# Nanobody substitutions against a YbgC/FadM thioesterase

The target was a YbgC/FadM family acyl-CoA thioesterase from Cellvibrionales: MNDFDMKARVYIEDTDAGGIVYYANYLRFMERARTEFFRRLGYLKPALFNGFQFVVRDVSVRYLKPAFLDDELSISVALIGVSRFAFEMSQEIHRFDERLVIGFVKSVCVEEKNKRLTKMPNKLFELLQSHTIQ

The starting nanobody (VHH) had 119 residues: QGQLVESGGGLVQPGGSLRLSCADAGSNFGKGFIAWYRQAPGKERELVARIVMDEWIYYADFVKGRFTISRDNAKSTLYLQMNSLKPEDTAMYYCARLARVGGVAYLYWGQGTRVTVSA

The site lay mostly on the target's β-strands, where hydrophobic Ala78, Ile80 and Phe104 sat among polar and charged residues. Numbering is sequential along each chain and follows no antibody scheme. All structures were modelled, and their effects on binding were computed, not measured. Each variant was compared with the template, the best design up to that point.

## Glycine 32 to alanine, phenylalanine 33 to asparagine, valine 104 to methionine

In CDR1, Gly32 grazed target Glu92 and Ile102, and Phe33 rested on target Ile80. Val104 in CDR3 had no steady partner. Together the substitutions were predicted to impair binding. No reliable complex emerged, perhaps because polar asparagine covers Ile80 poorly.

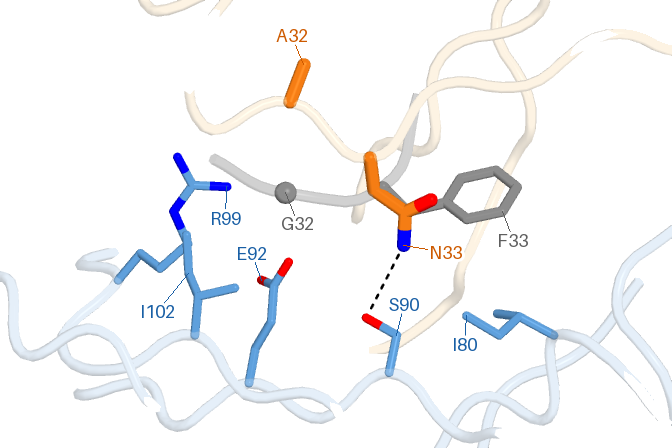
Phenylalanine 33 to asparagine and glycine 32 to alanine near target Ile80, Glu92 and Ile102, with old side chains gray, new ones orange and target residues blue. Dashes in these pictures mark polar contacts in a single prediction; the text follows the consensus of the predictions, so the two can differ.

## Tryptophan 56 to tyrosine, leucine 98 to tryptophan

Trp56 in CDR2 lay across target Asp58, Ser60 and Phe104, hydrogen bonding to the serine. Leu98 in CDR3 touched target Ala78 and Ile133. Predicted binding was impaired, and the nanobody's placement became uncertain. Tryptophan may have been too bulky at 98.

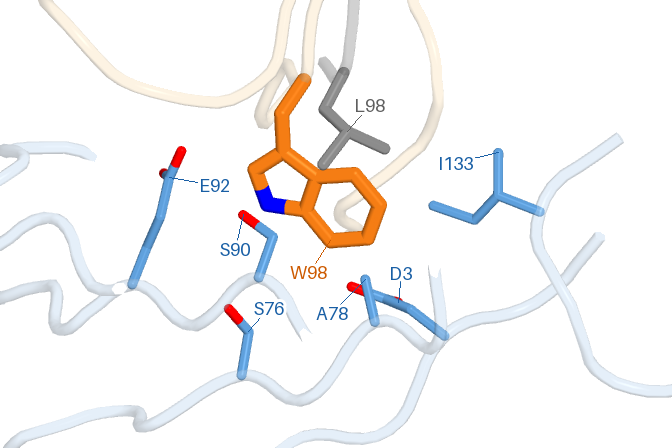
Leucine 98 to tryptophan near target Ala78 and Ile133.

## Glutamate 55 to glutamine, arginine 100 to glutamate

Glu55 in CDR2 hydrogen bonded to target Ser60. Arg100 in CDR3 formed a salt bridge with target Asp5 and leaned on target His94. The pair was predicted to impair binding and gave no dependable structure. The target's Asp3 and Asp5 could repel a glutamate at 100.

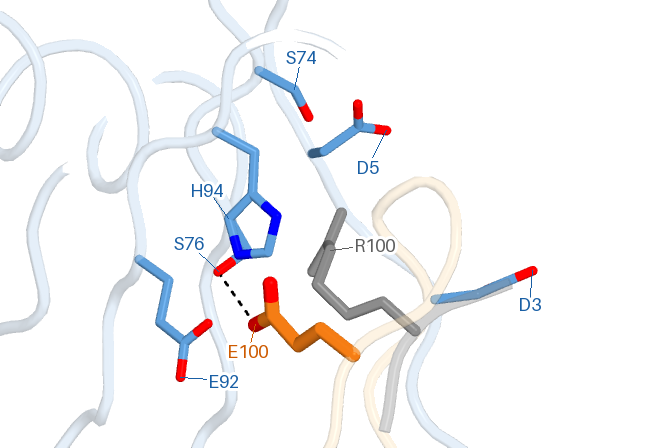
Arginine 100 to glutamate near target Asp3, Asp5 and His94.

## Asparagine 28 to histidine, methionine 53 to isoleucine, leucine 98 to lysine

Asn28 in CDR1 made a backbone hydrogen bond to target Arg99. Met53 in CDR2 spanned target Ser60, Val61, Arg62, Ile102 and Gly103, while Leu98 met target Ala78 and Ile133. This combination impaired modelled binding, leaving the geometry unresolved. Branching at 53 or charge at 98 might have been responsible.

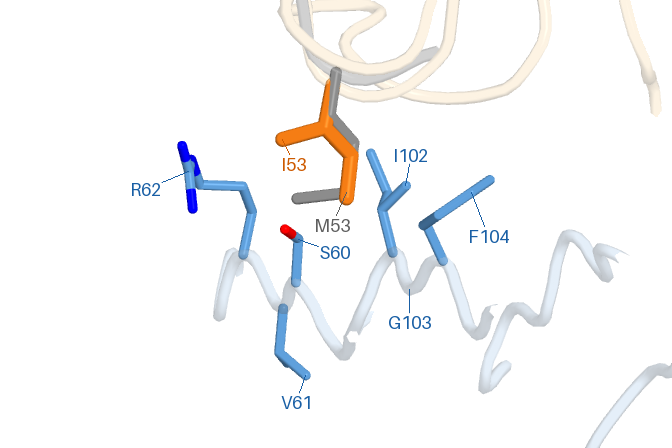
Methionine 53 to isoleucine near target Ser60, Val61 and Arg62.

## Arginine 50 to lysine

Arg50 in CDR2 formed a salt bridge with target Glu88. Lysine was predicted to impair binding, and the nanobody could not be placed reliably. Since the charge was preserved, arginine's longer reach and forked hydrogen-bonding group probably mattered.

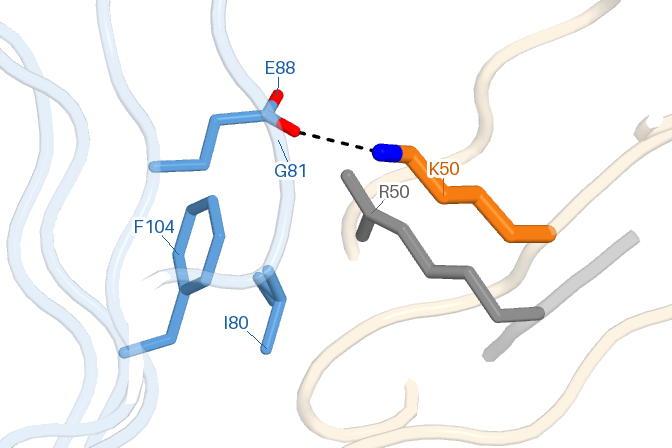
Arginine 50 to lysine near target Glu88.

## Tryptophan 56 to tyrosine

Trp56, covering target Asp58, Ser60 and Phe104, was now replaced alone. The prediction was impaired binding, with no trustworthy complex. This template may have depended on the larger ring to stay seated.

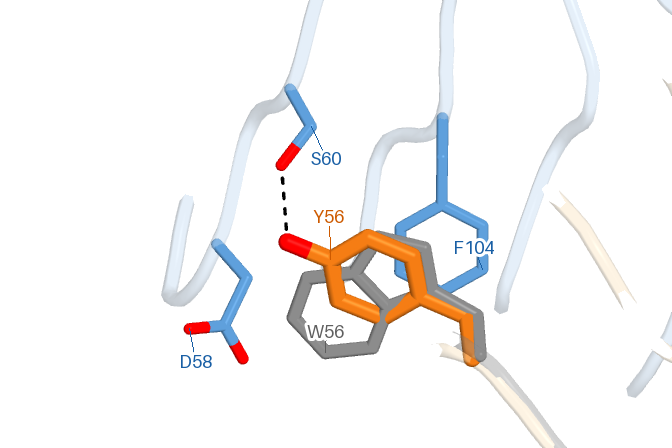
Tryptophan 56 to tyrosine near target Asp58, Ser60 and Phe104.

## Arginine 100 to asparagine, leucine 107 to tyrosine

Arg100 engaged target Asp5 and His94, and Leu107 in CDR3 lay against target Ile133 and Gln134. Changing both impaired computed binding. No convincing arrangement was found, so a lost salt bridge and crowding at 107 both remained possible causes.

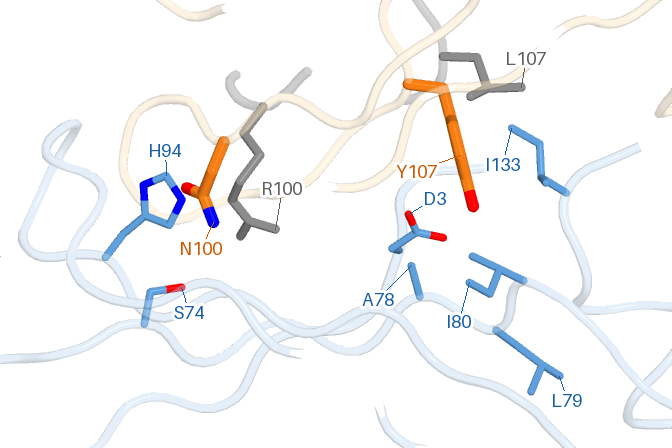
Arginine 100 to asparagine and leucine 107 to tyrosine near target His94 and Ile133.

## Lysine 31 to asparagine, alanine 105 to leucine

Lys31 in CDR1 pressed against the like-charged target Arg62, and Ala105 in CDR3 touched target Asp3. These substitutions were predicted to improve binding greatly, and the variant became the template.

Asn31 hydrogen bonded to target Arg62, and Leu105 reached target Ser76, Ala78 and Glu92. Binder Arg100 switched from target Asp5 to Asp97, binder Gly103 gained a backbone hydrogen bond to target Ser76, and framework Tyr37 left target Gln134. Relieved repulsion and fuller packing both plausibly helped, though neither substitution was tested alone.

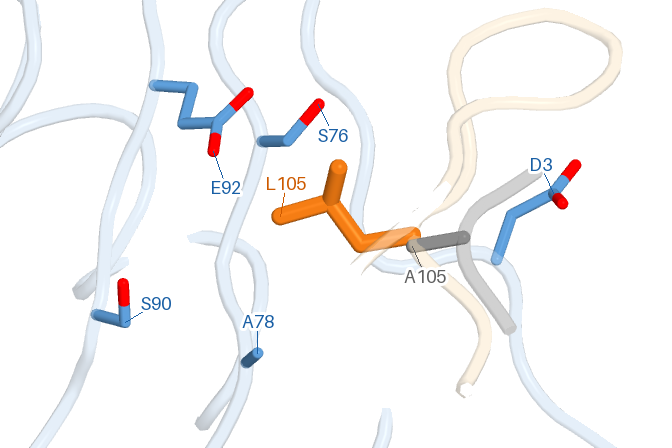
Alanine 105 to leucine near target Ser76, Ala78 and Glu92.

## Tryptophan 56 to phenylalanine, glycine 103 to asparagine, valine 104 to isoleucine

Binder Trp56 and Gly103 hydrogen bonded to target Ser60 and Ser76 respectively, and Val104 touched target Asp3. Predicted binding was essentially unchanged, so the template stayed. Both bonds disappeared and Ile104 found no steady partner, but Phe56 still covered target Ser60 and Phe104. Asn103 met target Asp3 and Asp5, possibly compensating.

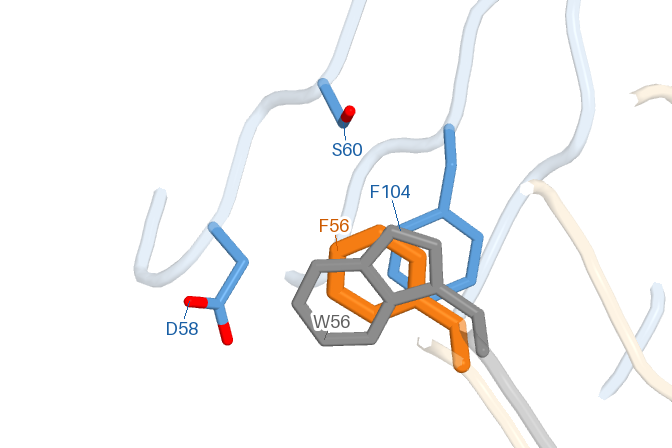
Tryptophan 56 to phenylalanine near target Ser60 and Phe104.

## Phenylalanine 33 to tyrosine, leucine 105 to alanine

Phe33 sat on target Ile80, and Leu105 on target Ser76, Ala78 and Glu92. The substitutions were predicted to impair binding. Tyr33 kept its contact, whereas Ala105 reached only target Asp3, suggesting that lost packing at 105 contributed.

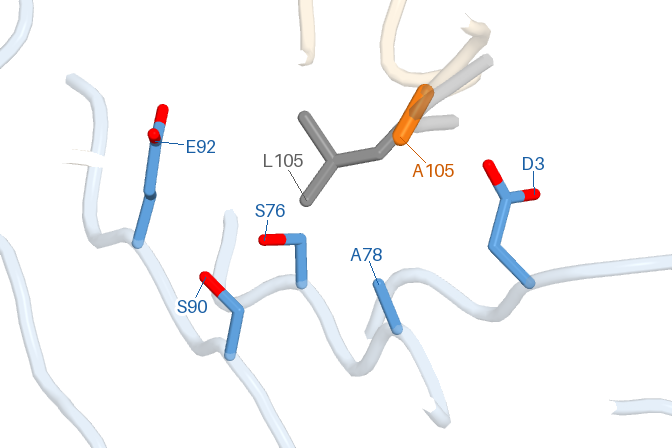
Leucine 105 to alanine near target Asp3, Ser76 and Ala78.

## Phenylalanine 33 to histidine, arginine 50 to lysine

Phe33 covered target Ile80 while Arg50 paired with target Glu88. Modelled binding was severely impaired, and no credible complex formed. Lysine had already fared poorly alone, and a more polar ring beside Ile80 may have added to the cost.

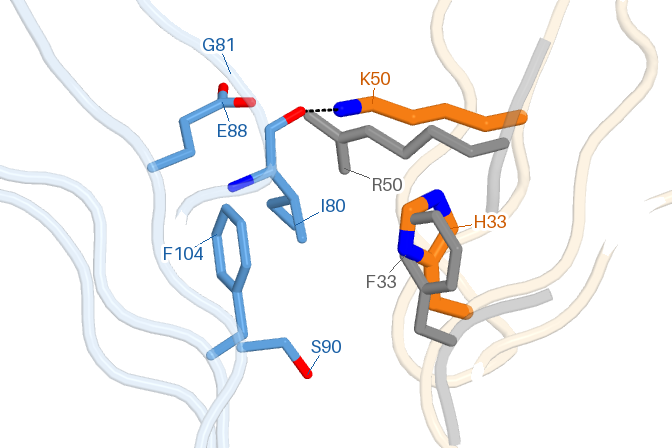
Arginine 50 to lysine and phenylalanine 33 to histidine near target Ile80 and Glu88.

## Glutamate 55 to lysine

In this template, Glu55 only brushed target Ser60. Reversing its charge was predicted to improve binding, and the substitution was carried forward. Lys55 made no steady contact. Binder Arg100 regained target Asp5, while binder Gly103 and Val104 lost contacts. These shifts did not clearly explain the gain, although a positive charge may suit the surroundings of target Asp58.

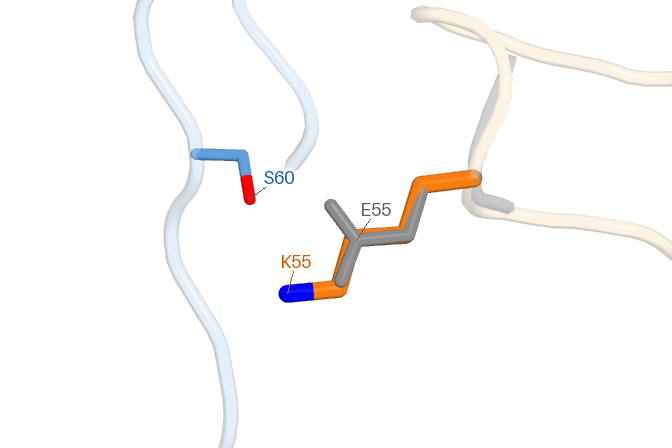
Glutamate 55 to lysine near target Ser60.

## Phenylalanine 33 to tryptophan, tryptophan 56 to tyrosine, arginine 100 to leucine

Phe33 touched target Ile80, and Trp56 target Asp58, Ser60 and Phe104. Arg100 bridged to target Asp5 and Asp97, hydrogen bonded to target Ser74 and the Phe96 backbone, and lay on target His94 near like-charged Lys7. The three substitutions impaired predicted binding. Trp33 added target Ile133, Tyr56 lost target Asp58, and Leu100 kept only target His94. Leucine may fit such polar surroundings poorly.

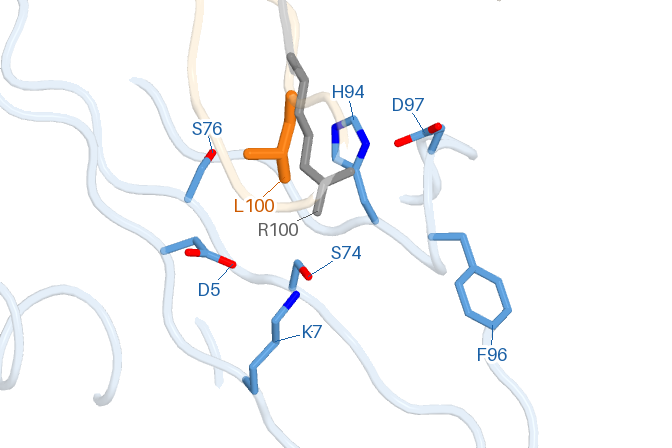
Arginine 100 to leucine near target Asp5, Lys7, His94 and Asp97.

## Phenylalanine 33 to tyrosine, tryptophan 56 to tyrosine, leucine 105 to alanine

Phe33 and Trp56 had those same partners, and Leu105 contacted target Asp3 and Ala78. This set was predicted to impair binding sharply. Tyr33 stayed on target Ile80, but Tyr56 lost target Asp58 and Ala105 lost target Ala78. Thinner packing at two places was a likely cause.

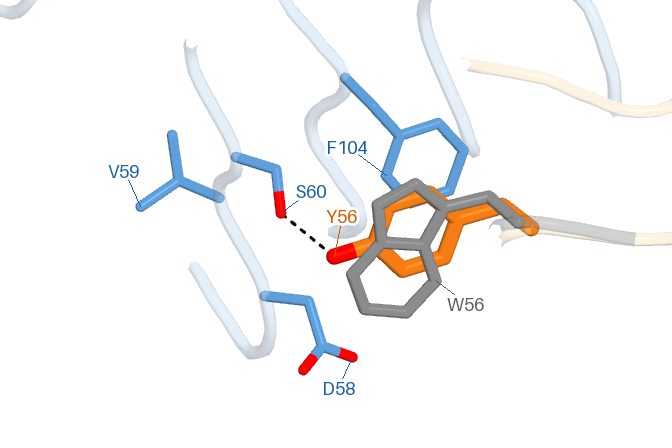
Tryptophan 56 to tyrosine beside target Asp58, Ser60 and Phe104.

## Isoleucine 34 to threonine, tryptophan 56 to tyrosine, arginine 100 to serine

Ile34 in CDR1 had no steady target contact. Trp56 covered target Asp58, Ser60 and Phe104, and Arg100 held its polar network near target Lys7. Predicted binding improved, making this variant the template.

Tyr56 kept all of tryptophan's contacts, Ser100 touched only target His94, and Thr34 gained no partner. Binder Gly102 made a backbone hydrogen bond to target Lys7, and Val104 settled on target Asp3 and Asp5. A small, neutral residue at 100 may have let CDR3 reseat, but no single substitution could be credited.

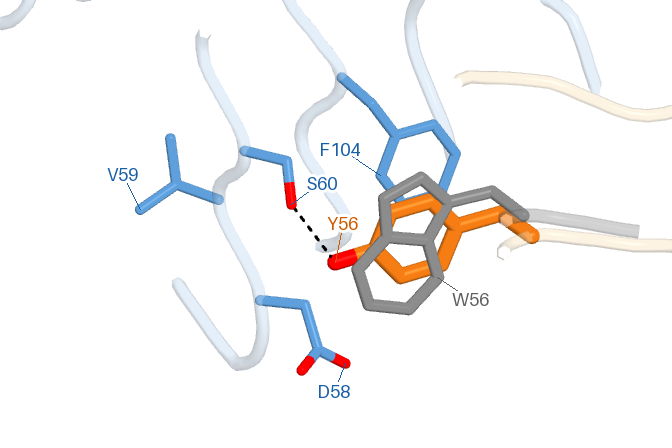
Tryptophan 56 to tyrosine with target Asp58, Val59, Ser60 and Phe104.

## Valine 52 to isoleucine, leucine 98 to isoleucine, leucine 107 to tyrosine

Val52 in CDR2 rested on target Phe104. Leu98 skimmed target Ala78, Ser90 and Ile133, and Leu107 met target Ile133 and Gln134. Computed binding was greatly impaired, with no reliable placement. These hydrophobic positions may be sensitive to size and branching.

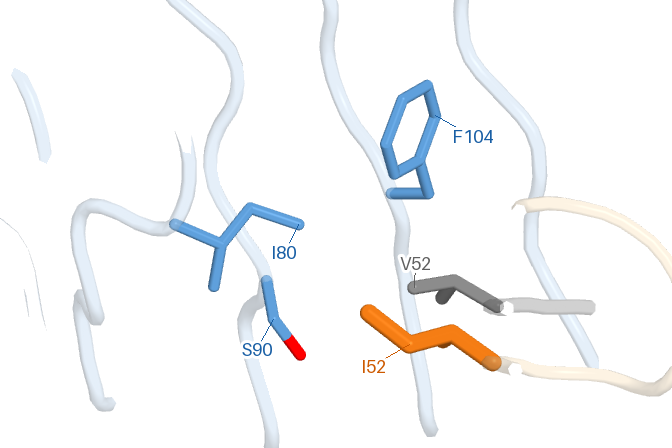
Valine 52 to isoleucine near target Ile80 and Phe104.

## Tyrosine 56 to glutamate, glycine 103 to threonine

Tyr56 covered target Asp58, Ser60 and Phe104, while binder Gly103 grazed target Asp5, Ser74 and Ser76. The pair was predicted to impair binding severely. Glu56 kept the hydrogen bond to target Ser60 but left Asp58. Thr103 met target Asp5 and Ser74, while binder Ser100, Gly102 and Val104 each lost a contact. Repulsion between acids and a displaced CDR3 were both plausible.

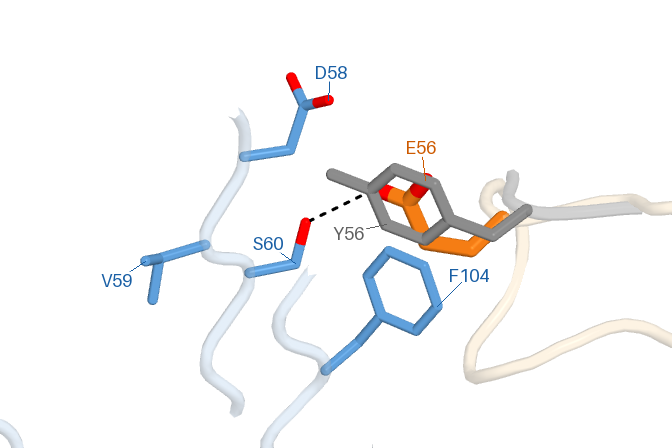
Tyrosine 56 to glutamate near target Asp58, Ser60 and Phe104.

## The final design and what the target favors

The best variant carried Asn31, Thr34, Lys55, Tyr56, Ser100 and Leu105. Its interface was confidently modelled, and it was predicted to bind far better than the start.

Its sequence was: QGQLVESGGGLVQPGGSLRLSCADAGSNFGNGFTAWYRQAPGKERELVARIVMDKYIYYADFVKGRFTISRDNAKSTLYLQMNSLKPEDTAMYYCARLASVGGVLYLYWGQGTRVTVSA

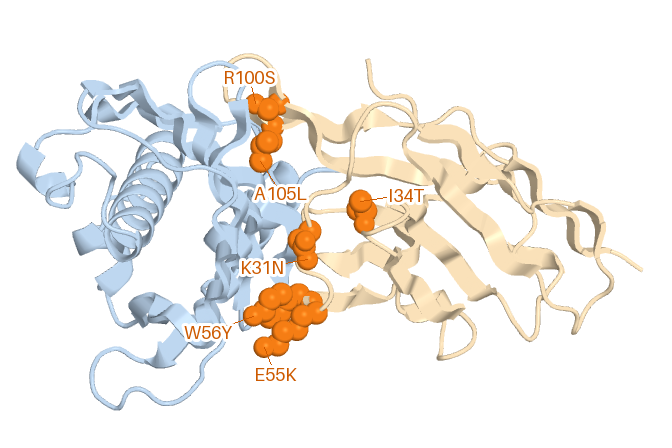
The final complex, with the target pale blue, the binder pale orange and side chains that differ from the start as orange spheres.

The predictions favored arginine at binder position 50, paired with target Glu88, and an aromatic ring at 56 over target Ser60 and Phe104, although tyrosine's success depended on context. Hydrophobic packing completed the core: Phe33 on target Ile80, Val52 on target Phe104, Met53 along target Ser60 to Arg62, Leu105 on target Ala78, and Leu107 on target Ile133. Near target Arg62 and Lys7, the favored combinations had neutral polar residues at 31 and 100, and lysine outranked glutamate at 55.

The predictions argued directly against lysine at 50. From combined substitutions only, they also discouraged acids at 56 or 100, polar replacements at 33, alanine at 105, and reshaping positions 52, 53, 98 or 107.